# Shaping a minibinder against the ribonuclease VapC

A tryptophan projects from a helix of the ribonuclease VapC from Hyphomicrobiales, amid a stretch of nonpolar surface bordered by charged side chains. This is the site for an 85-residue minibinder. All structures and binding effects described here come from computation, and none is an experimental finding.

Target sequence: MILLDTHVLIWALEDDRRLAGDARERLRQSAQLAVSAISIWEIAMLVERRRLVLTQDLEAWVAKVLSIPQLLLIPIDPAIAIDSVRLRPPFHPDPADRLIVATARFLRAPLMTADRAILAYADAGHVDVIAAE

Starting binder sequence: SNREVILKIQFKFFQSLLKTFGIDTTITLEEFEEFMEKIGKNYDDDDDDDDDDDDALKLILGGNGEDAEFFKEMFKFFYKWLKDD

This is the structural model for those sequences.
């Protein structure tokens, strides 16, 4: 199982070249993919703030994501929420990154990401990661 | 307006979170906006919380300190997106 961070999900669905060929092949070979509910919310915010332009309208794009047979949408379970506020040591990215990291920890699954703060947090051994770039 | 659309999306997401946490409470869109602005505004000063706003939030959420802390952080996050030009 691989958990995708928000940008990796966008790059995979939009065929963006920022997703490395090795990372894309790992996604293709994985029997199970996961996405946090917070990532869907972030994409909605990015579209409404005009920071993200999708190839189709938001509702159709989300429906396409949720129709992927090997992809699970992970709700924000209370245990995930509590872990997100208690992440060790100081890890000061926004709550969305904290929730995504906490989701990966809850699933015991690697998080595919290009975020340097998350990659650095992984070096401390608190979450397993796959570099997306 | 983009502000109104963003506010409604955040409110719907907040209601979904309450349901997931098993919190049975009724909050209006206006009350949601008021809490978000108060919590976000007060957090600009890391040293101070408004105890009345924290108490009201705890009453709505059922008084669980761990749940309240998560929702307080989510309100700060919602405010960041609403305020951001």
């Amino acid at each position: 199982m691989i958990l995708l961070d928000t940008h990796v999900l966008i790059w995979a669905l939009e065929d963006d070249r920022r997703l490395a060929g090795d990372a894309r092949e790992r996604l293709r070979q994985s029997a199970q993919l996961a996405v946090s509910a917070i990532s869907i919310w972030e994409i909605a915010m990015l579209v409404e703030r005009r920071r993200l332009v999708l190839t189709q309208d938001l509702e159709a794009w989300v429906a396409k994501v949720l129709s992927i047979p090997q992809l699970l949408l992970i709700p924000i379970d209370p245990a995930i929420a509590i872990d997100s506020v208690r992440l060790r040591p100081p890890f000061h990215p926004d709550p969305a990154d904290r929730l995504i990291v906490a989701t990966a920890r809850f699933l015991r699954a690697p998080l595919m990401t290009a975020d340097r703060a998350i990659l650095a947090y992984a070096d401390a051994g608190h979450v397993d990661v796959i570099a997306a770039e | 307006s983009n502000r109104e659309v963003i506010l409604k999306i955040q409110f719907k997401f907040f209601q979904s979170l309450l349901k997931t946490f098993g919190i049975d409470t009724t909050i209006t869109l206006e009350e949601f906006e008021e809490f978000m602005e108060k919590i976000g505004k007060n957090y600009d000063d890391d040293d101070d919380d408004d105890d009345d706003d924290d108490d009201a939030l705890k009453l709505i959420l059922g008084g669980n300190g761990e749940d309240a802390e998560f929702f307080k952080e989510m309100f700060k996050f919602f405010y960041k997106w609403l305020k951001d030009d």

That tryptophan is the target's Trp41. The binder approaches with its first and fourth helices, setting Gln10, Phe13, Phe77, Phe78 and Trp81 against it. To one side lie the target's Met45, Glu48 and Arg49, and to the other its Ile76, Pro78, Ala81 and Ile82. Each step mutates the best design so far and is compared with it.

## Glu73Gly

Binder Glu73, in the fourth helix, only grazes the target's Val85 and Pro95. Can it give way to glycine?

The mutation is strongly disfavored by the calculation and is dropped. The binder no longer settles into a reliable position. Such faint contacts hardly explain the loss, but glycine tends to destabilize helices, and this helix carries much of the interface.

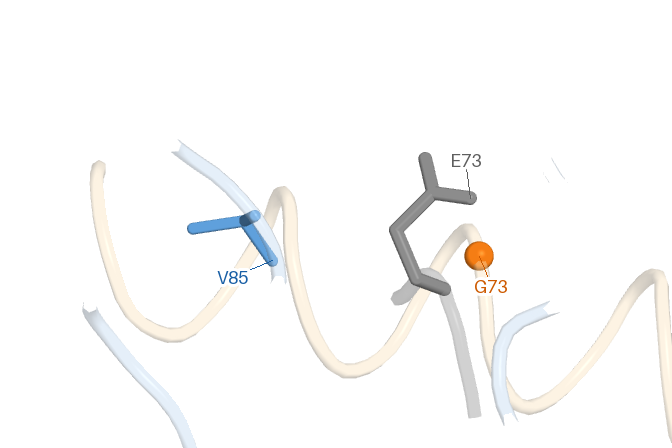
Glu73Gly beside target Val85, with the old side chain in gray, the new one in orange and the target's residues in blue. Dashes in these pictures mark polar contacts in a single prediction; the text follows the consensus of the predictions, so the two can differ.

## Phe13Tyr/Phe78Tyr

Binder Phe13, in the first helix, rests against the target's Ile38 and Trp41, while Phe78 in the fourth also meets Trp41. What happens if each ring gains a hydroxyl?

The double mutant is a far poorer predicted binder, with no dependable placement, and is set aside. Burying a hydroxyl without a hydrogen-bond partner is costly, which may be the trouble, though the blame cannot be assigned to either position alone.

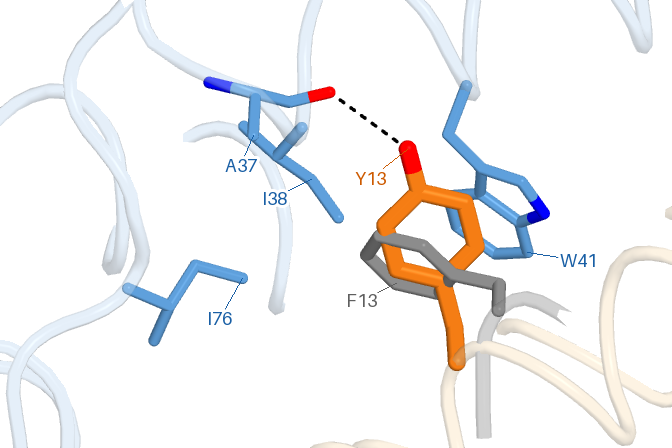
Phe13Tyr with target Ala37, Ile38, Trp41 and Ile76.

## Phe70Tyr

In the binder's fourth helix, Phe70 nestles among the target's Ile76, Ala81 and Leu99. Would tyrosine suit this spot?

It is predicted to diminish binding sharply, so phenylalanine stays. The model cannot place the mutant with confidence. Those three target side chains are pure hydrocarbon, and probably offer a hydroxyl nothing in return for the water it must shed.

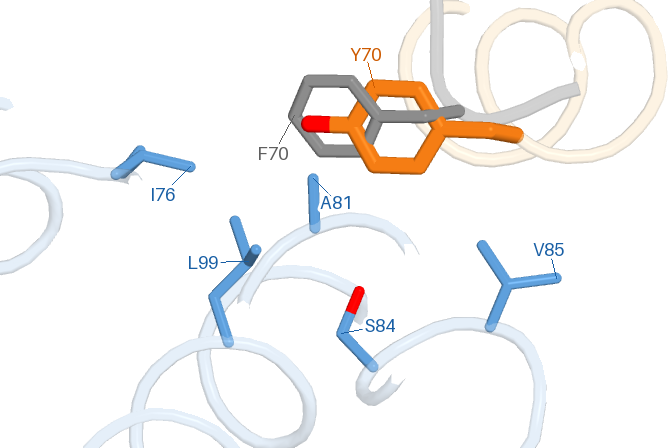
Phe70Tyr among target Ile76, Ala81, Ser84, Val85 and Leu99.

## Phe13Leu

Leucine is nonpolar like phenylalanine, but smaller and not flat. Can it take over from binder Phe13 against the target's Ile38 and Trp41?

This design is expected to be a weaker binder and is not kept. Its position on the target is uncertain. Being nonpolar is apparently not enough here, and the reach and broad face of the ring may matter.

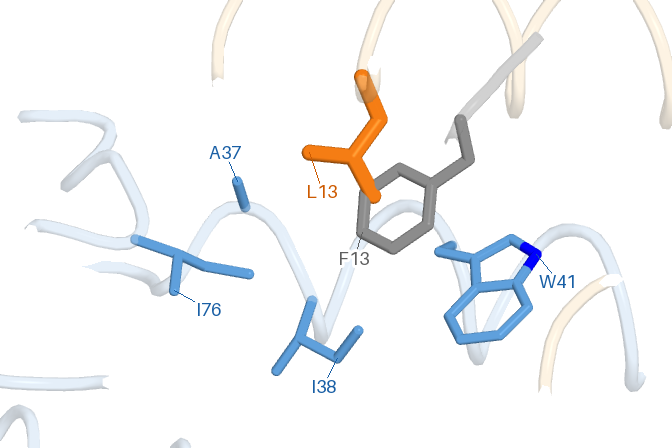
Phe13Leu with target Ala37, Ile38, Trp41 and Ile76.

## Lys83Tyr

Near the end of the binder's fourth helix, Lys83 just brushes the target's Arg49. How does an uncharged aromatic residue fare there?

The swap is computed to be unfavorable, and lysine remains. No trustworthy arrangement of the complex emerges, and the slight original contact does not explain why.

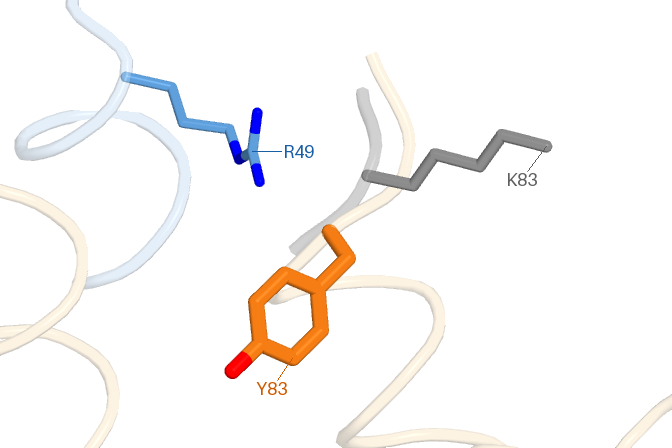
Lys83Tyr near target Arg49.

## Ile6Leu/Gln10Ser

In the binder's first helix, Ile6 lies against the target's Met45, Glu48 and Arg49, and Gln10 against Trp41. What follows from reshaping the first and shortening the second?

Predicted binding is about the same, and the pair is not adopted. Leu6 keeps isoleucine's partners, while Ser10 scarcely reaches Trp41 and Met45. Elsewhere, binder Phe13 picks up target Ala37, and binder Leu82 loses its backbone hydrogen bond to Arg49. Either both mutations are tolerated or their effects offset each other.

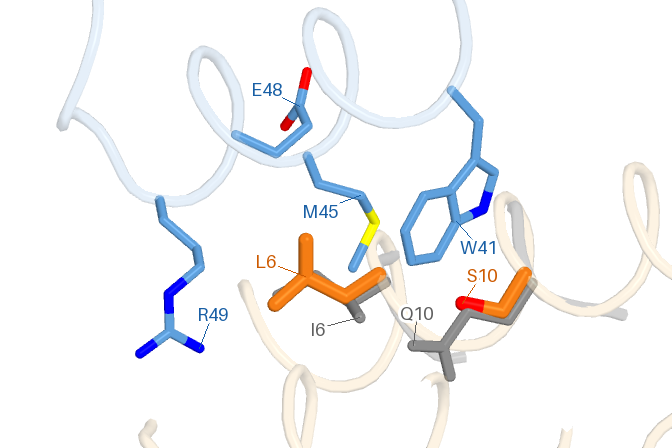
Ile6Leu/Gln10Ser with target Trp41, Met45, Glu48 and Arg49.

## Gly22Lys

Binder Gly22 sits in a loop after the first helix and makes no lasting contact with the target. Does a lysine there matter?

It is predicted to boost binding greatly, and this becomes the best design so far. Lys22 makes no lasting contact either, so the interface does not explain the gain. Lysine might restrict the loop's flexibility or temper the binder's considerable negative charge, but both ideas are conjecture.

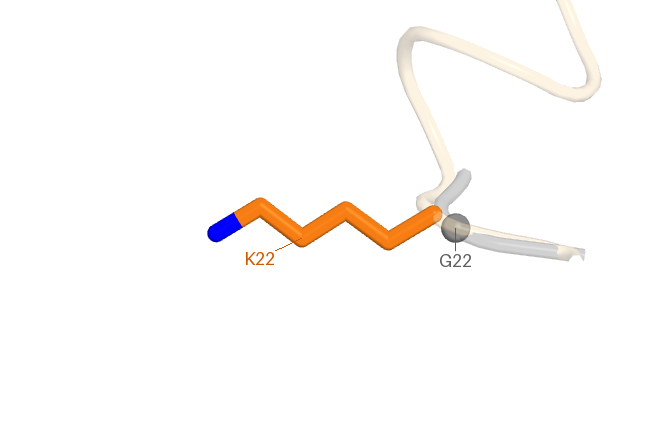
Gly22Lys, with no target residue close enough to be drawn.

## Phe77Tyr

Binder Phe77, in the fourth helix, leans on the target's Trp41, Pro95 and Ala96. What does a hydroxyl do on this ring?

The mutant is a better predicted binder, and Tyr77 is carried forward with Lys22. The ring retains its partners and also meets target Asp94, while the side chain hydrogen-bonds to Glu42 and Asp94. Unlike the nonpolar surroundings of binder position 70, this spot has carboxylates to receive a hydroxyl, which may account for the difference.

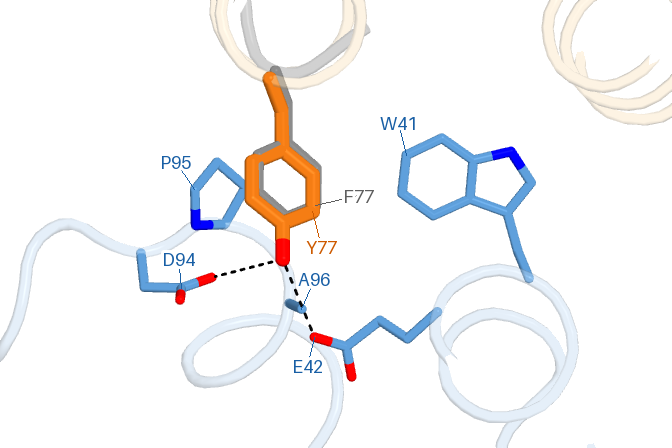
Phe77Tyr with target Trp41, Glu42, Asp94, Pro95 and Ala96.

## Val5Arg/Asp67Tyr

Val5, in the binder's first helix, touches the target's Glu48, and Asp67, in the fourth, lightly skims Ile82. How do longer side chains fare at these opposite ends of the interface?

The pair is favored by the calculation, and both join the best design so far. Arg5 forms a salt bridge with Glu48, and Tyr67 lies against the target's Pro78 and Ile82. Binder Phe13 gains contact with Ala37, while binder Glu66 leaves Ile82. Pairing opposite charges and covering nonpolar surface could both help, but neither mutation is tested alone.

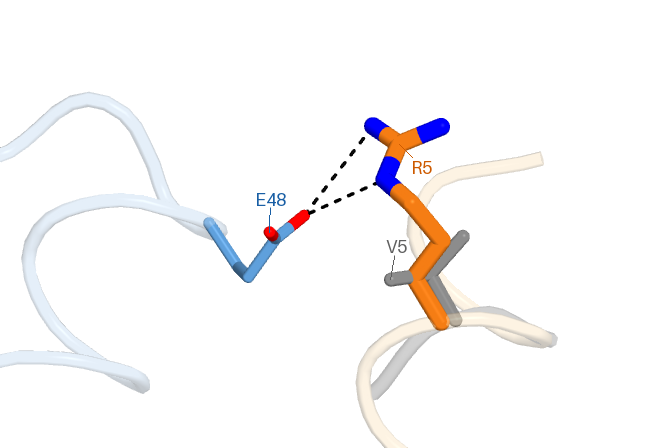
Val5Arg beside target Glu48.

## Tyr77Trp

Binder Tyr77 lies against the target's Trp41, Asp94, Pro95 and Ala96, with hydrogen bonds to Glu42 and Asp94. Is there room for a larger ring system?

Tryptophan is disfavored by the calculation, so tyrosine stays. Trp77 reaches target Ile38 and keeps Trp41, Pro95 and Ala96, but loses Asp94 and the hydrogen bonds. Binder Phe13 slips off Ala37, and binder Arg5 comes near the like-charged target Arg50. These shifts suggest that the extra bulk disturbs the fit.

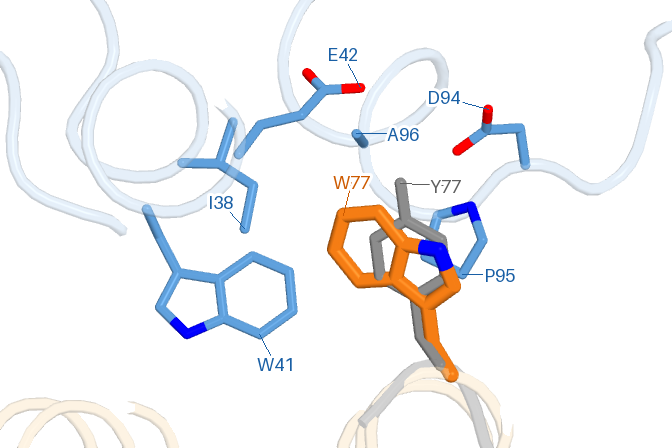
Tyr77Trp with target Ile38, Trp41, Glu42, Asp94, Pro95 and Ala96.

## Tyr77Arg

The same binder tyrosine touches both the target's Trp41 and its acidic Glu42 and Asp94. Could a positive charge serve in place of the ring?

The arginine mutant is expected to be a much weaker binder and is discarded. Arg77 forms a salt bridge with Asp94 but gives up Trp41, Pro95 and Ala96. Binder Gln10, Phe13 and Leu17 lose their contacts with Trp41, Ala37 and Ile76, respectively. New contacts appear, including a salt bridge from binder Glu66 to target Arg86, but they seem a poor exchange for the ring's nonpolar fit.

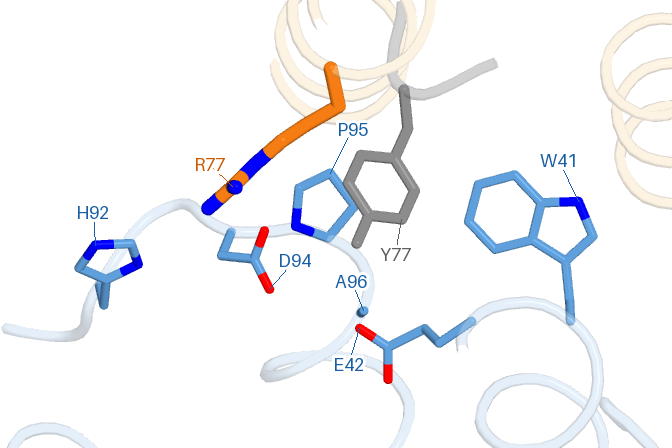
Tyr77Arg with target Trp41, Glu42, His92, Asp94, Pro95 and Ala96.

## Asp85Asn

Asp85, the binder's terminal residue, has only glancing contact with the target's Arg49 and Arg51. Does its side-chain charge count?

The computed binding hardly moves, and aspartate is retained. Asn85 has no persistent contact with the target, which suggests that this loose end contributes little in either form.

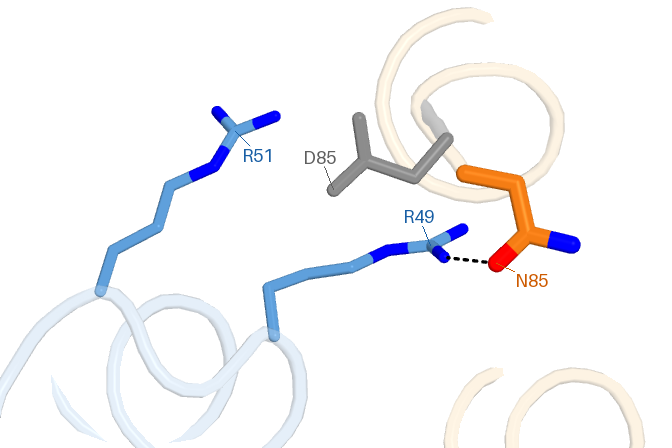
Asp85Asn near target Arg49 and Arg51.

## Ile6Val

Valine is one carbon smaller than isoleucine. What does that trim mean for binder Ile6, against the target's Met45, Glu48 and Arg49?

The calculation is essentially indifferent, so Ile6 stays. Val6 reaches the same partners, and binder Phe21 adds a contact with target Ile76. The position seems to allow some latitude in nonpolar shape.

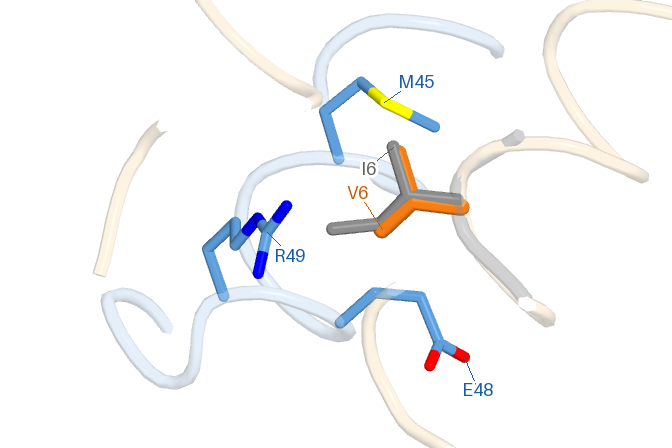
Ile6Val with target Met45, Glu48 and Arg49.

## Asn2Thr/Trp81Met

Asn2, in the binder's first helix, hydrogen-bonds to the backbone of target Glu48. Trp81, in the fourth, spans the target's Trp41, Met45, Leu46 and Arg49, and its backbone hydrogen-bonds to Arg49. Can threonine and methionine fill these roles?

Together they are predicted to diminish binding, and neither is kept. Thr2 only grazes Glu48. Met81 keeps Met45 and the backbone bond, but no longer covers the rest. Binder Gln10 loses Trp41, Phe13 loses Ala37, and Tyr77 loses its hydrogen bond to Asp94. Removing the broad indole is a plausible cause, though its effect cannot be separated from that of the lost Asn2 bond.

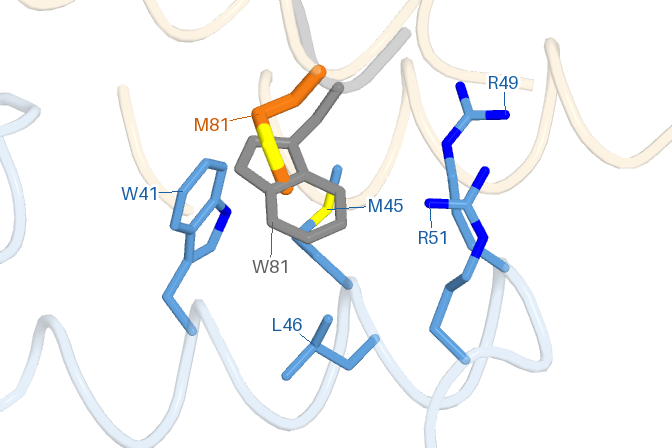
Trp81Met with target Trp41, Met45, Leu46, Arg49 and Arg51.

## Tyr77Phe

Binder Tyr77 still hydrogen-bonds to the target's Glu42 and Asp94. What happens if its hydroxyl comes off, now that Arg5 and Tyr67 are present?

Predicted binding is roughly unchanged, and Tyr77 remains. Phe77 loses the hydrogen bonds but still meets Trp41, Asp94, Pro95 and Ala96. This qualifies the earlier gain from tyrosine: the six-membered ring appears to do most of the work, while the hydroxyl's benefit is uncertain and may depend on the rest of the design.

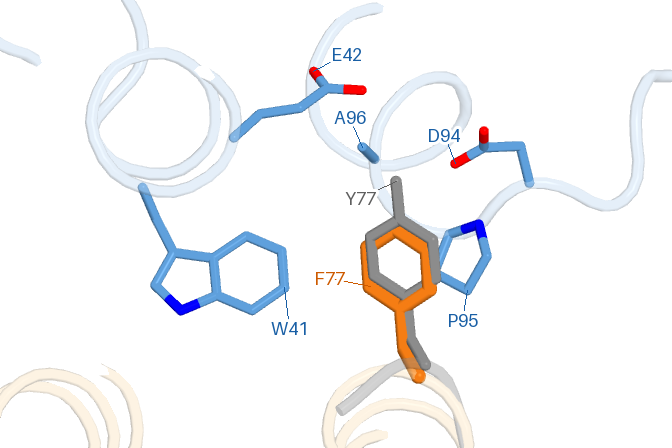
Tyr77Phe with target Trp41, Glu42, Asp94, Pro95 and Ala96.

## Ile6Asn

Binder Ile6 touches the target's nonpolar Met45 as well as its charged Glu48 and Arg49. Would a polar amide suit that mixed company?

Asparagine gives a poorer predicted binder and is not adopted. Asn6 holds on to Met45 alone. The hydrogen bonds from binder Asn2 to Glu48 and from Tyr77 to Asp94 disappear, as does Phe13's contact with Ala37. Since valine and, in a double mutant, leucine are tolerated, this position probably needs hydrocarbon to lie along Met45 and the carbon stems of the charged residues.

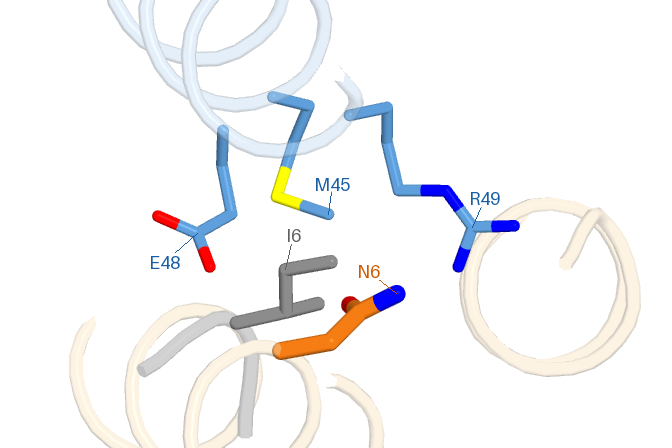
Ile6Asn with target Met45, Glu48 and Arg49.

## What this target wants from a binder

The best design overall carries Val5Arg/Gly22Lys/Asp67Tyr/Phe77Tyr. It is a far better predicted binder than the starting design, and its interface is modelled with confidence.

Final binder sequence: SNRERILKIQFKFFQSLLKTFKIDTTITLEEFEEFMEKIGKNYDDDDDDDDDDDDALKLILGGNGEYAEFFKEMFKYFYKWLKDD

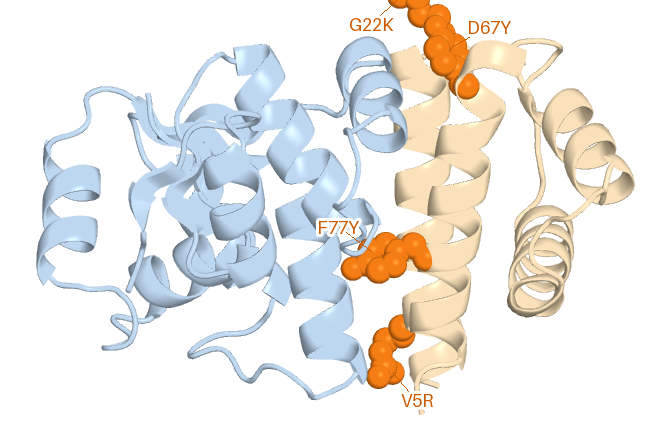
The whole final complex, with the target in pale blue, the binder in pale orange and the side chains that differ from the start as orange spheres.

The predictions favor an aromatic core: binder Phe13, Phe78 and Trp81 around the target's Trp41, and Phe70 against its Ala81 and Leu99, although positions 78 and 81 are tested only in double mutants. Binder position 77 does best with tyrosine or phenylalanine, and position 6 with a branched nonpolar side chain along target Met45.

At the edges, the calculation favors binder Arg5 facing target Glu48 in combination with Tyr67 over Pro78 and Ile82. It also strongly favors lysine at binder loop position 22, for reasons the contacts do not reveal.

The predictions argue against adding hydroxyls to rings in nonpolar surroundings, shrinking Phe13, making position 6 polar, or putting tryptophan or arginine at 77. They also disfavor glycine at 73 and tyrosine at 83, so even a binder residue with little target contact may not be free to change.